Mutating a minibinder against a Chloroflexota BON domain-containing protein

Target sequence: MNASPLSAAYRIRVQGHLGASTAARFPGMAICFIANGQTDLTGTLADQAALHGVLRTIRDCGLELLSVNRLEPNEAQEGA

Starting binder: PRALRRAAERFFDAAEGNPDPDLLLELINNLIVIVNYLYGPPDPERRRELIREVRERAERFERLAERIEDPELRRSLRAVIAAARAVN

Here is the predicted structure of the unmutated complex.
């Protein structure tokens, strides 16, 4: 199914570094381990329903959510 | 805790339909402590800290609720705030 033209890139920060099995639950998101034992998940999500699905997965994994931010399109690509 | 979970689930359902994505993100980022209390790590000491933070932030949550145009979303957020204040 094709992405909505209103898709957006997001940066979702959680507490902890993710093990491989937990990280595999977020296909399509880049996983970046950062300072203070935190992890950023970044990626483009097709719509708000996809964002809520990622947040629901974070909840189901028992991760402590720290922030959710929408990124400008070039911000999502700056590391590349 | 059951009343808070129910109120939070109704709020997130209403927020999913919200046409203002910037407001949605602001609400999520302000209500993270409630999400972490309900669904986060099972550490009892951390859970006590989270509910204390929820109670301390209740006035801020009320100001956010005043900015919500959707009456169902606004009502659901106020129900979350009321339930959070009732947690022992």
């Amino acid at each position: 199914m094709n992405a909505s033209p209103l898709s957006a890139a997001y940066r979702i920060r959680v507490q902890g570094h993710l093990g491989a099995s937990t990280a595999a639950r977020f296909p399509g998101m880049a996983i970046c381990f950062i300072a203070n034992g935190q992890t950023d998940l970044t990626g483009t999500l097709a719509d708000q329903a996809a964002l809520h699905g990622v947040l629901r997965t974070i909840r189901d994994c028992g991760l402590e959510l720290l922030s959710v931010n929408r990124l400008e399109p070039n911000e999502a690509q700056e590391g590349a | 805790p059951r009343a808070l979970r129910r109120a939070a689930e109704r709020f997130f359902d209403a927020a999913e339909g919200n046409p203002d994505p910037d407001l949605l993100l602001e609400l999520i980022n302000n209500l993270i402590v409630i999400v972490n209390y309900l669904y986060g790590p099972p550490d009892p000491e951390r859970r006590r800290e989270l509910i204390r933070e929820v109670r301390e932030r209740a006035e801020r949550f009320e100001r956010l609720a005043e900015r919500i145009e959707d009456p169902e979303l606004r009502r659901s957020l106020r129900a979350v705030i009321a339930a959070a204040r009732a947690v022992n």

Every structure and every verdict on binding here came from computation, not measurement.

1. With Asp22→Glu, Tyr39→Phe and Arg46→Met, the binder was predicted to bind far less strongly than the starting design, which remained the current lead. No reliable pose emerged. In the lead, binder Asp22 and Arg46 formed salt bridges with target Arg70 and Glu64, and Tyr39 lay against target Arg59. Methionine cannot make a salt bridge, glutamate moves the charge outward and phenylalanine lacks the hydroxyl, so any of them could have contributed.

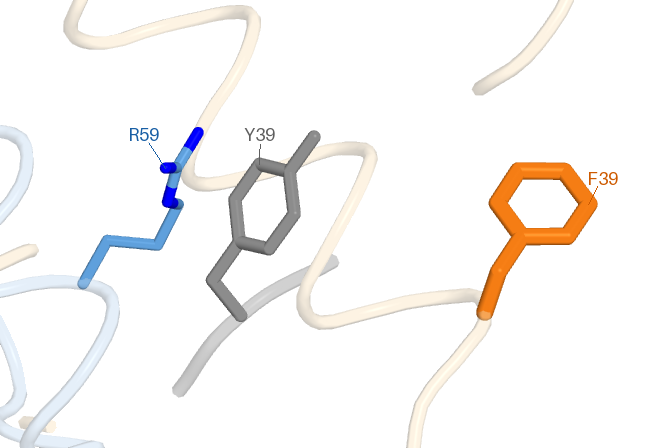
Tyr39→Phe near target Arg59, overlaid on the lead's pose, with the old side chain gray, the new one orange and target residues blue. The close-ups each come from a single predicted structure, whose polar contacts are dashed; the text follows the consensus of the predictions, so the two can differ.

2. The mutant carrying Asn18→Glu, Leu24→Met and Val35→Met was predicted to bind better, and became the current lead. Met24 kept leucine's contacts with target Gln48 and His52 and also reached Leu51, as might suit a longer, flexible hydrophobic chain. Glu18 hydrogen-bonded through its backbone to Gln48, which asparagine had only grazed, and Met35 brushed target Arg59. The binder's first helix also engaged: Phe12 with target Leu55, Asp13 with Arg56, and the Glu16 backbone with Gln48. Binder Ile28 loosened from target Val68. No single mutation could be credited.

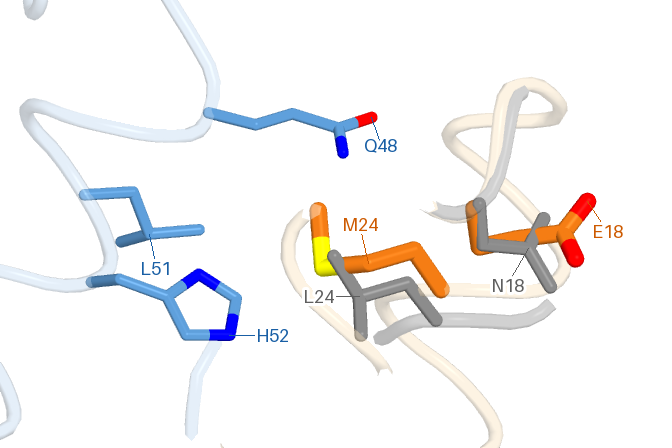
Leu24→Met and Asn18→Glu with target Gln48, Leu51 and His52.

3. For binding, Phe12→Val, Pro21→Val and Ile32→Glu together left the mutant far inferior in prediction, with no dependable pose. Phe12 had rested on target His52, Leu55 and Arg56, a surface valine is probably too short to cover. Ile32 had sat against target Leu65, Leu66 and Ser67, where a charge would likely be costly to bury. Pro21 had been only marginally involved.

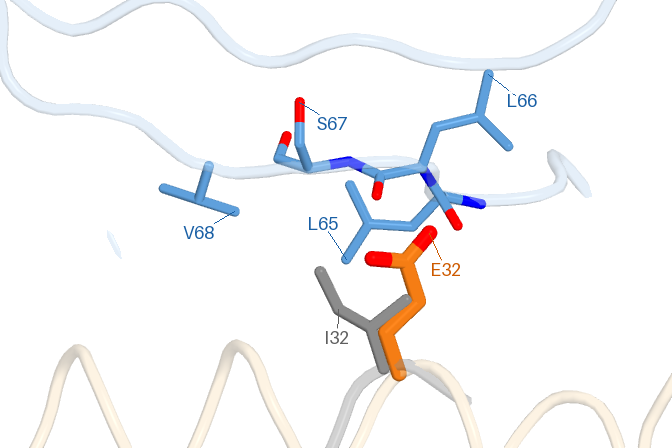
Ile32→Glu, overlaid on the lead's pose, beside target Leu65, Leu66, Ser67 and Val68.

4. Once Glu16→Arg, Ile32→Met and Arg46→Phe were introduced, the design became a much weaker binder by prediction and could not be placed with confidence. Glu16 had paired with target Arg56, so arginine presumably turned attraction into repulsion. Phenylalanine at 46 gave up the salt bridge to target Glu64, and Met32, though hydrophobic, lacked isoleucine's compact branched shape.

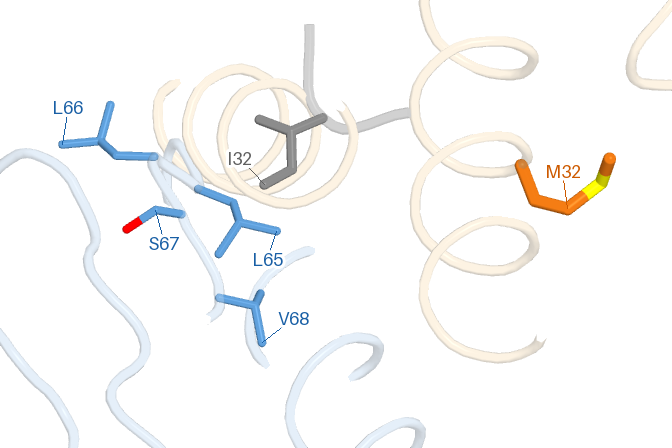
Ile32→Met, overlaid on the lead's pose, next to target Leu65, Leu66, Ser67 and Val68.

5. Given Phe12→His, Glu18→Ile and Ile28→Trp, the binder was expected to hold the target far less strongly, and its position was uncertain. Histidine put a polar ring where Phe12 had met target Leu55. Ile28 had only skimmed target His52, Leu55 and Val68, but tryptophan may have been too bulky for that space. Glu18 had bonded through its backbone, which isoleucine could in principle still do.

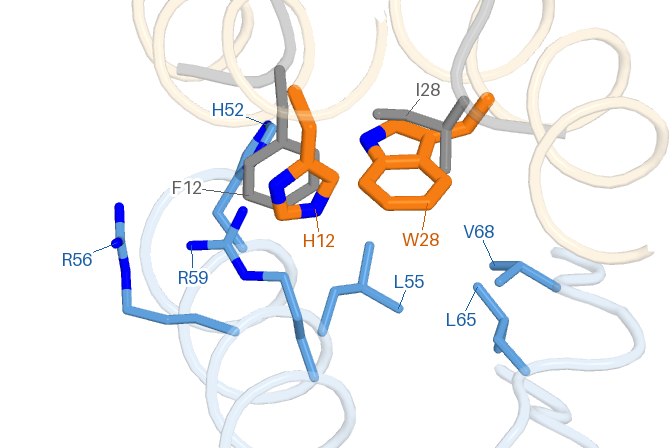
Phe12→His and Ile28→Trp among target His52, Leu55, Arg56 and Val68.

6. Against the current lead, Pro21→Asp, Met24→Gln and Asn29→Thr came out far worse in the calculation, yielding no credible complex. Glutamine is close to methionine in length but polar, probably a poor partner for target Leu51. Asn29 had hydrogen-bonded to the backbone of target Val68, an exposed strand edge that the shorter threonine might not reach.

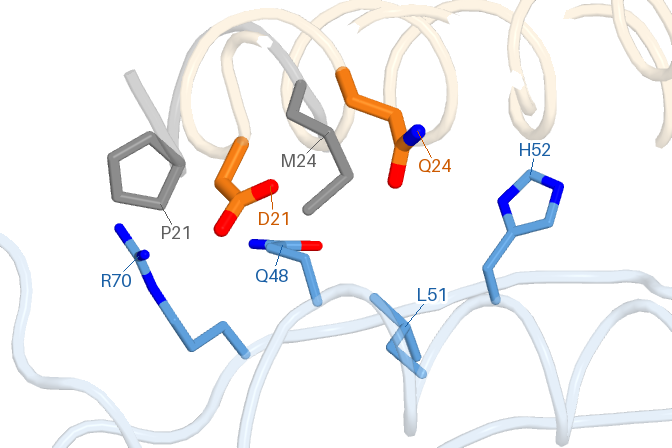
Met24→Gln and Pro21→Asp with target Gln48, Leu51, His52 and Arg70.

7. Combining Glu9→Asp, Phe12→Val and Asn29→Ser made for much poorer predicted binding, again without a settled pose. Each side chain became smaller. Glu9 had merely brushed target Arg59, so the more obvious suspects were the loss of the Phe12 ring from target Leu55 and of the Asn29 amide from the Val68 backbone.

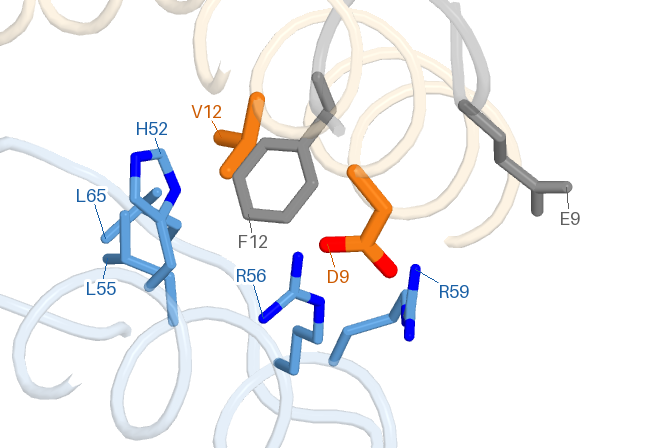
Phe12→Val and Glu9→Asp facing target His52, Leu55, Arg56 and Arg59.

8. After Asp13→Glu, Glu16→Lys and Ile28→Ser, the modelled binder was far weaker and had no trustworthy pose. Asp13 and Glu16 had both formed salt bridges with target Arg56. The mutant lengthened one acid and reversed the charge of the other, plausibly upsetting that arrangement, while Ser28 offered little to the nearby target Leu55 and Val68.

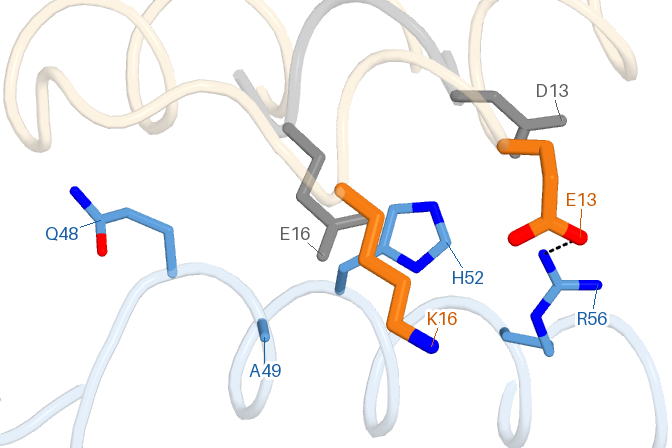
Glu16→Lys and Asp13→Glu with target Gln48, Ala49, His52 and Arg56.

9. With Ala15→Leu, Gly40→Val and Pro42→Arg, the binder was predicted to bind more strongly, and this mutant became the current lead. Loop positions 40 and 42 had made no lasting contact before. Now Val40 and Arg42 both lay against target Glu64, and the arginine formed a salt bridge with it. Binder Ile28 also regained target Val68. Leu15, like alanine, only grazed target Gln48 and His52, so the loop was the likelier source of the gain, though it was not tested alone.

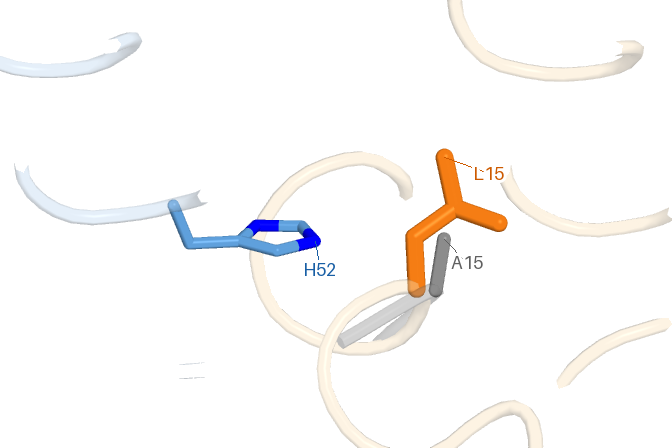
Ala15→Leu beside target His52.

10. The mutant with Glu18→Arg, Asp22→Gly and Pro41→Glu was computed to be far worse than the current lead, and no convincing pose was found. Gly22 removed the carboxylate that had paired with target Arg70, and glycine also tends to destabilize helices. Arg18 reversed a charge near target Gln48. Pro41 had no persistent contact in this lead, although it may have stiffened the loop.

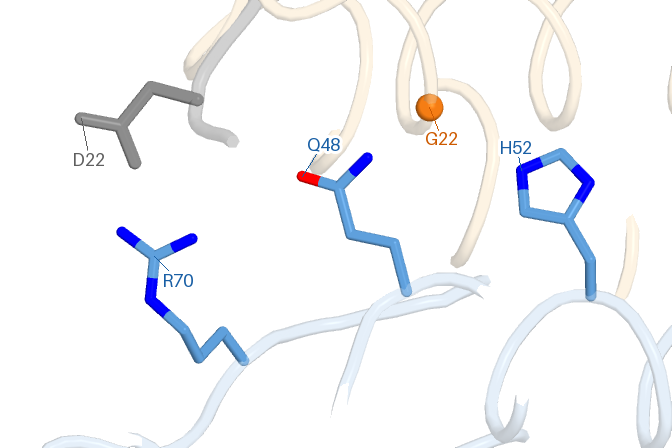
Asp22→Gly, overlaid on the lead's pose, with target Gln48, His52 and Arg70.

11. In terms of predicted binding, Pro21→Asp, Asp22→Glu and Glu62→Ala made the binder far inferior, leaving its placement unresolved. Pro21 had packed against target Arg70 while Asp22 paired with its charge, and binder Glu62 lay outside the interface. Extra acid near an arginine might have seemed helpful, but perhaps the proline's shape and the aspartate's shorter reach mattered more.

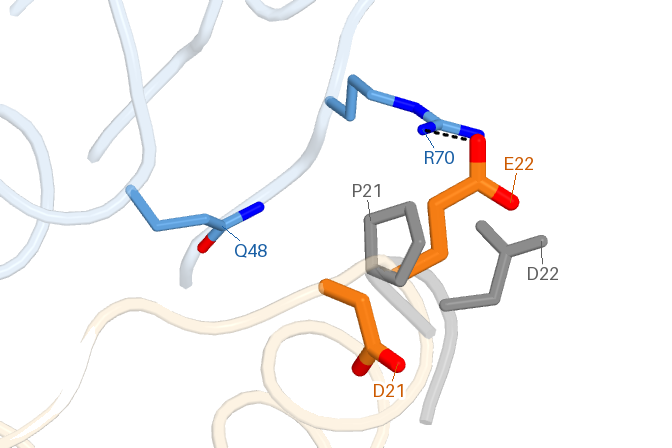
Pro21→Asp and Asp22→Glu near target Gln48 and Arg70.

12. Once Glu9→Asp and Asp20→Glu were in place, predicted binding fell steeply and the pose became unreliable. Neither residue had steadily touched the target in the lead, and both mutations conserved charge, so contacts did not explain this. Aspartate is less favorable within a helix and often better at capping one, so an effect on the binder's fold was conceivable.

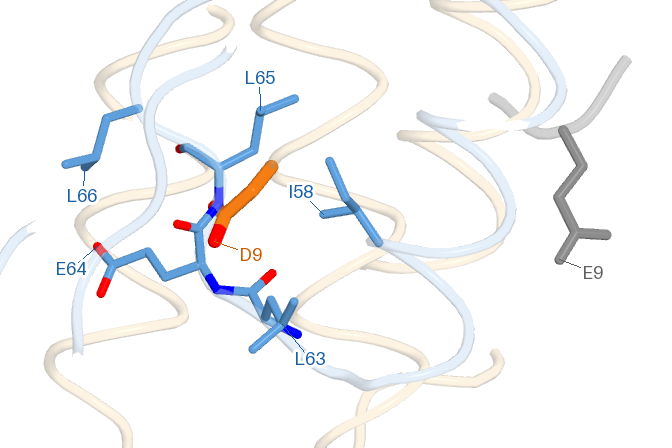
Glu9→Asp, overlaid on the lead's pose, with target Ile58, Leu63, Glu64, Leu65 and Leu66.

13. Carrying Arg57→Ala and Glu69→Asp, the binder was expected to bind far less strongly, and no pose could be trusted. These binder positions, in the third helix and a loop, had no lasting target contacts to account for the drop. If such remote changes could unsettle the prediction, the chemical explanations for other steep losses deserved caution too.

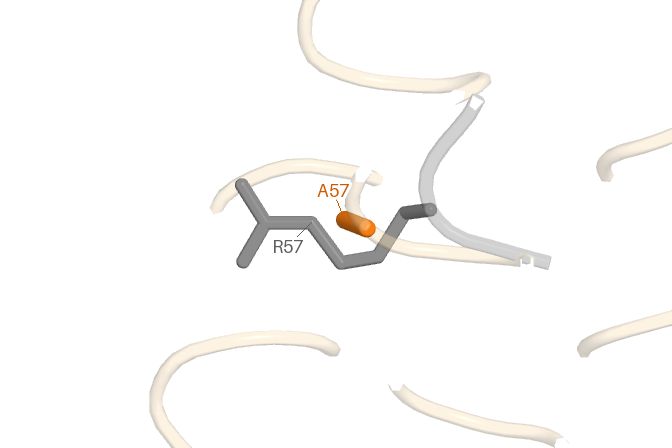
Arg57→Ala, overlaid on the lead's pose, with no target residue close enough to be drawn.

14. The pair Phe12→Met and Glu18→His was predicted to be about equivalent to the current lead, which was kept. Met12 only skimmed target His52 and Leu55, whereas phenylalanine had packed against both and Arg56. His18 preserved the backbone hydrogen bond to target Gln48. Position 12 therefore seemed able to accept another large hydrophobic residue, at least in this pairing, and position 18 did not require an acid.

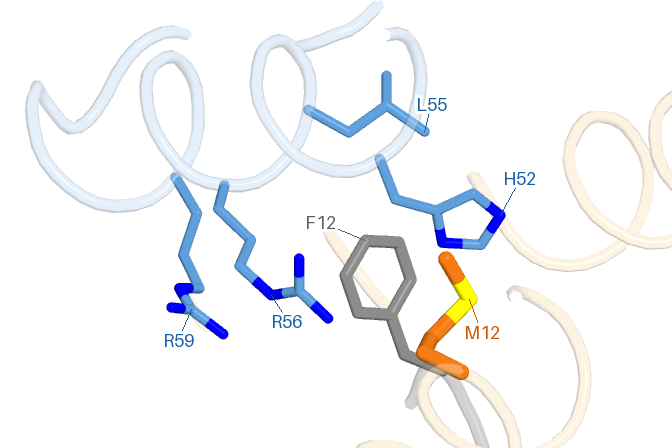
Phe12→Met facing target His52, Leu55, Arg56 and Arg59.

15. Together, Leu15→Phe, Glu18→Arg and Ile32→Met made the modelled binder far inferior, with no well-defined complex. Ile32 had lain against target Leu65 and Ser67, and methionine may have fitted there less well. Phe15 added bulk near target Gln48 and His52. Arg18 and Met32 had each appeared in an earlier steep loss, but never alone, so the cause stayed open.

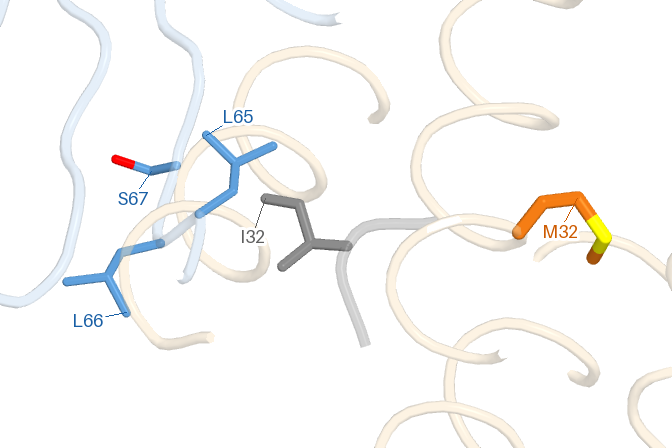
Ile32→Met, overlaid on the lead's pose, against target Leu65, Leu66 and Ser67.

16. When Glu16→Gln, Glu18→Ile and Leu25→Val were introduced, the design became a weaker binder by prediction, though it kept a pose. Gln16 still touched target His52 but lost the Arg56 salt bridge, the Ala49 contact and its backbone hydrogen bonds. The shorter Val25 only grazed target Tyr10 and Val68, where leucine had packed against Tyr10 and Arg70. Farther off, binder Tyr39 left target Arg59, Val40 left Glu64, and the Arg42 salt bridge broke. Ile18 kept the backbone bond to Gln48, pointing suspicion at the other two mutations.

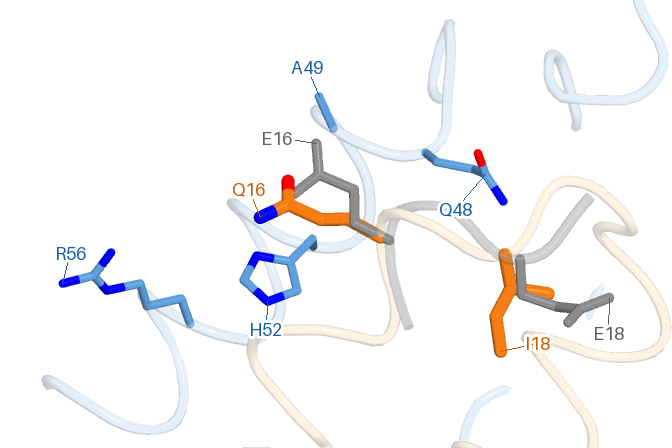
Glu16→Gln and Glu18→Ile with target Gln48, Ala49, His52 and Arg56.

17. With Asp13→Asn, Glu16→Gln and Asn29→Leu, the binder was predicted to bind far less strongly and adopted no reliable pose. The amides at 13 and 16 removed the negative charges that had met target Arg56, and leucine's side chain could not hydrogen-bond to the target Val68 backbone. Losing polar anchors on both helices was a plausible cause.

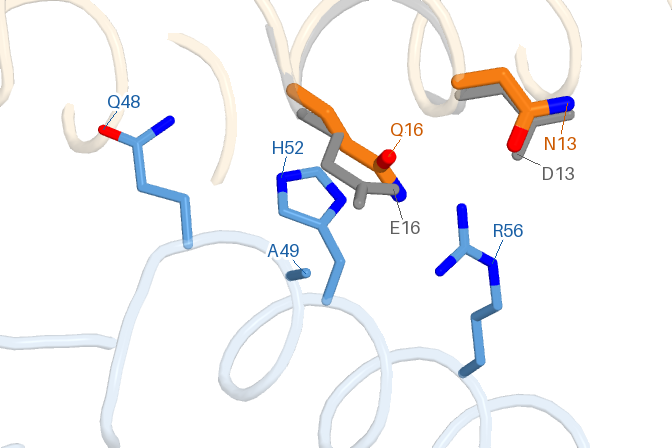
Glu16→Gln and Asp13→Asn, overlaid on the lead's pose, near target Gln48, Ala49, His52 and Arg56.

18. The mutant with Ile28→His and Arg42→Tyr was computed to bind better, and replaced the current lead. His28 stayed on target Leu55 and exchanged the Val68 contact for His52, its ring perhaps fitting where tryptophan had been too large and serine too small. Tyr42 still lay against target Glu64, with a hydrogen bond replacing the salt bridge, so a positive charge appeared unnecessary there. The separate contributions were not resolved.

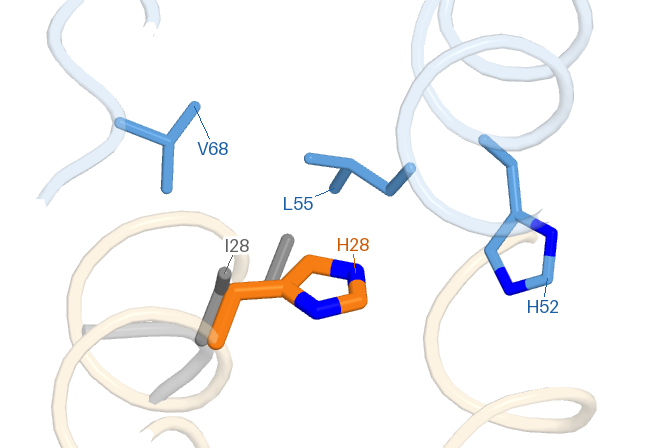
Ile28→His among target His52, Leu55 and Val68.

That mutant was the best design overall, with a confidently modelled interface and far better predicted binding than the start. It carried the mutations of mutants 2, 9 and 18, leaving the binder with Leu15, Glu18, Met24, His28, Met35, Val40 and Tyr42.

Final binder: PRALRRAAERFFDALEGEPDPDLMLELHNNLIVIMNYLYVPYDPERRRELIREVRERAERFERLAERIEDPELRRSLRAVIAAARAVN

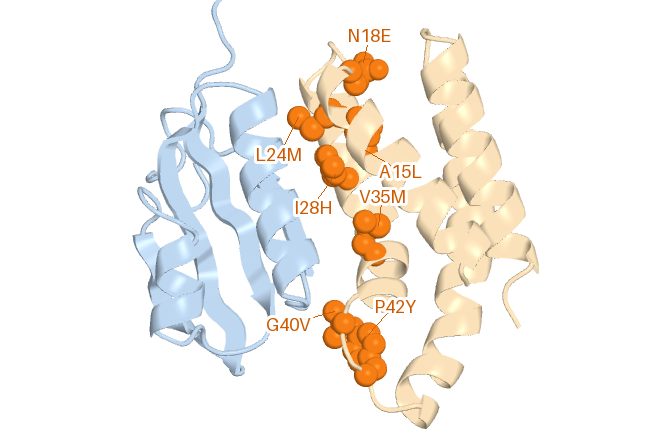
The whole final complex, with the target pale blue, the binder pale orange and side chains that differ from the start as orange spheres.

The predictions favored a binder that covered both the target's helix, from Gln48 to Arg59, and the neighboring loop and strand, from Glu64 to Arg70. Against the helix they favored large hydrophobic residues at binder positions 12 and 24, histidine at 28, and Met35 and Tyr39 on target Arg59. Acids at 13 and 16 suited the region around target Arg56, although only Asp13 kept its salt bridge in the final model. Position 18 bonded through its backbone and accepted several side chains.

Along the strand, the favored binder residues were Asp22 for target Arg70, Leu25 for Tyr10 and Val68, Ile32 for Leu65 and Ser67, and Asn29 and Asn36 for the exposed backbone of Val68 and Leu65. Target Glu64 was best served by Val40 together with a hydrogen-bond donor, tyrosine, at 42.

The predictions argued against neutralizing or reversing the acids facing Arg56, putting small or polar residues at 12, shortening Leu25, and replacing Asp22, Asn29 or Ile32. Those warnings were inferred from combined mutations, and even changes away from the interface could abolish the predicted pose.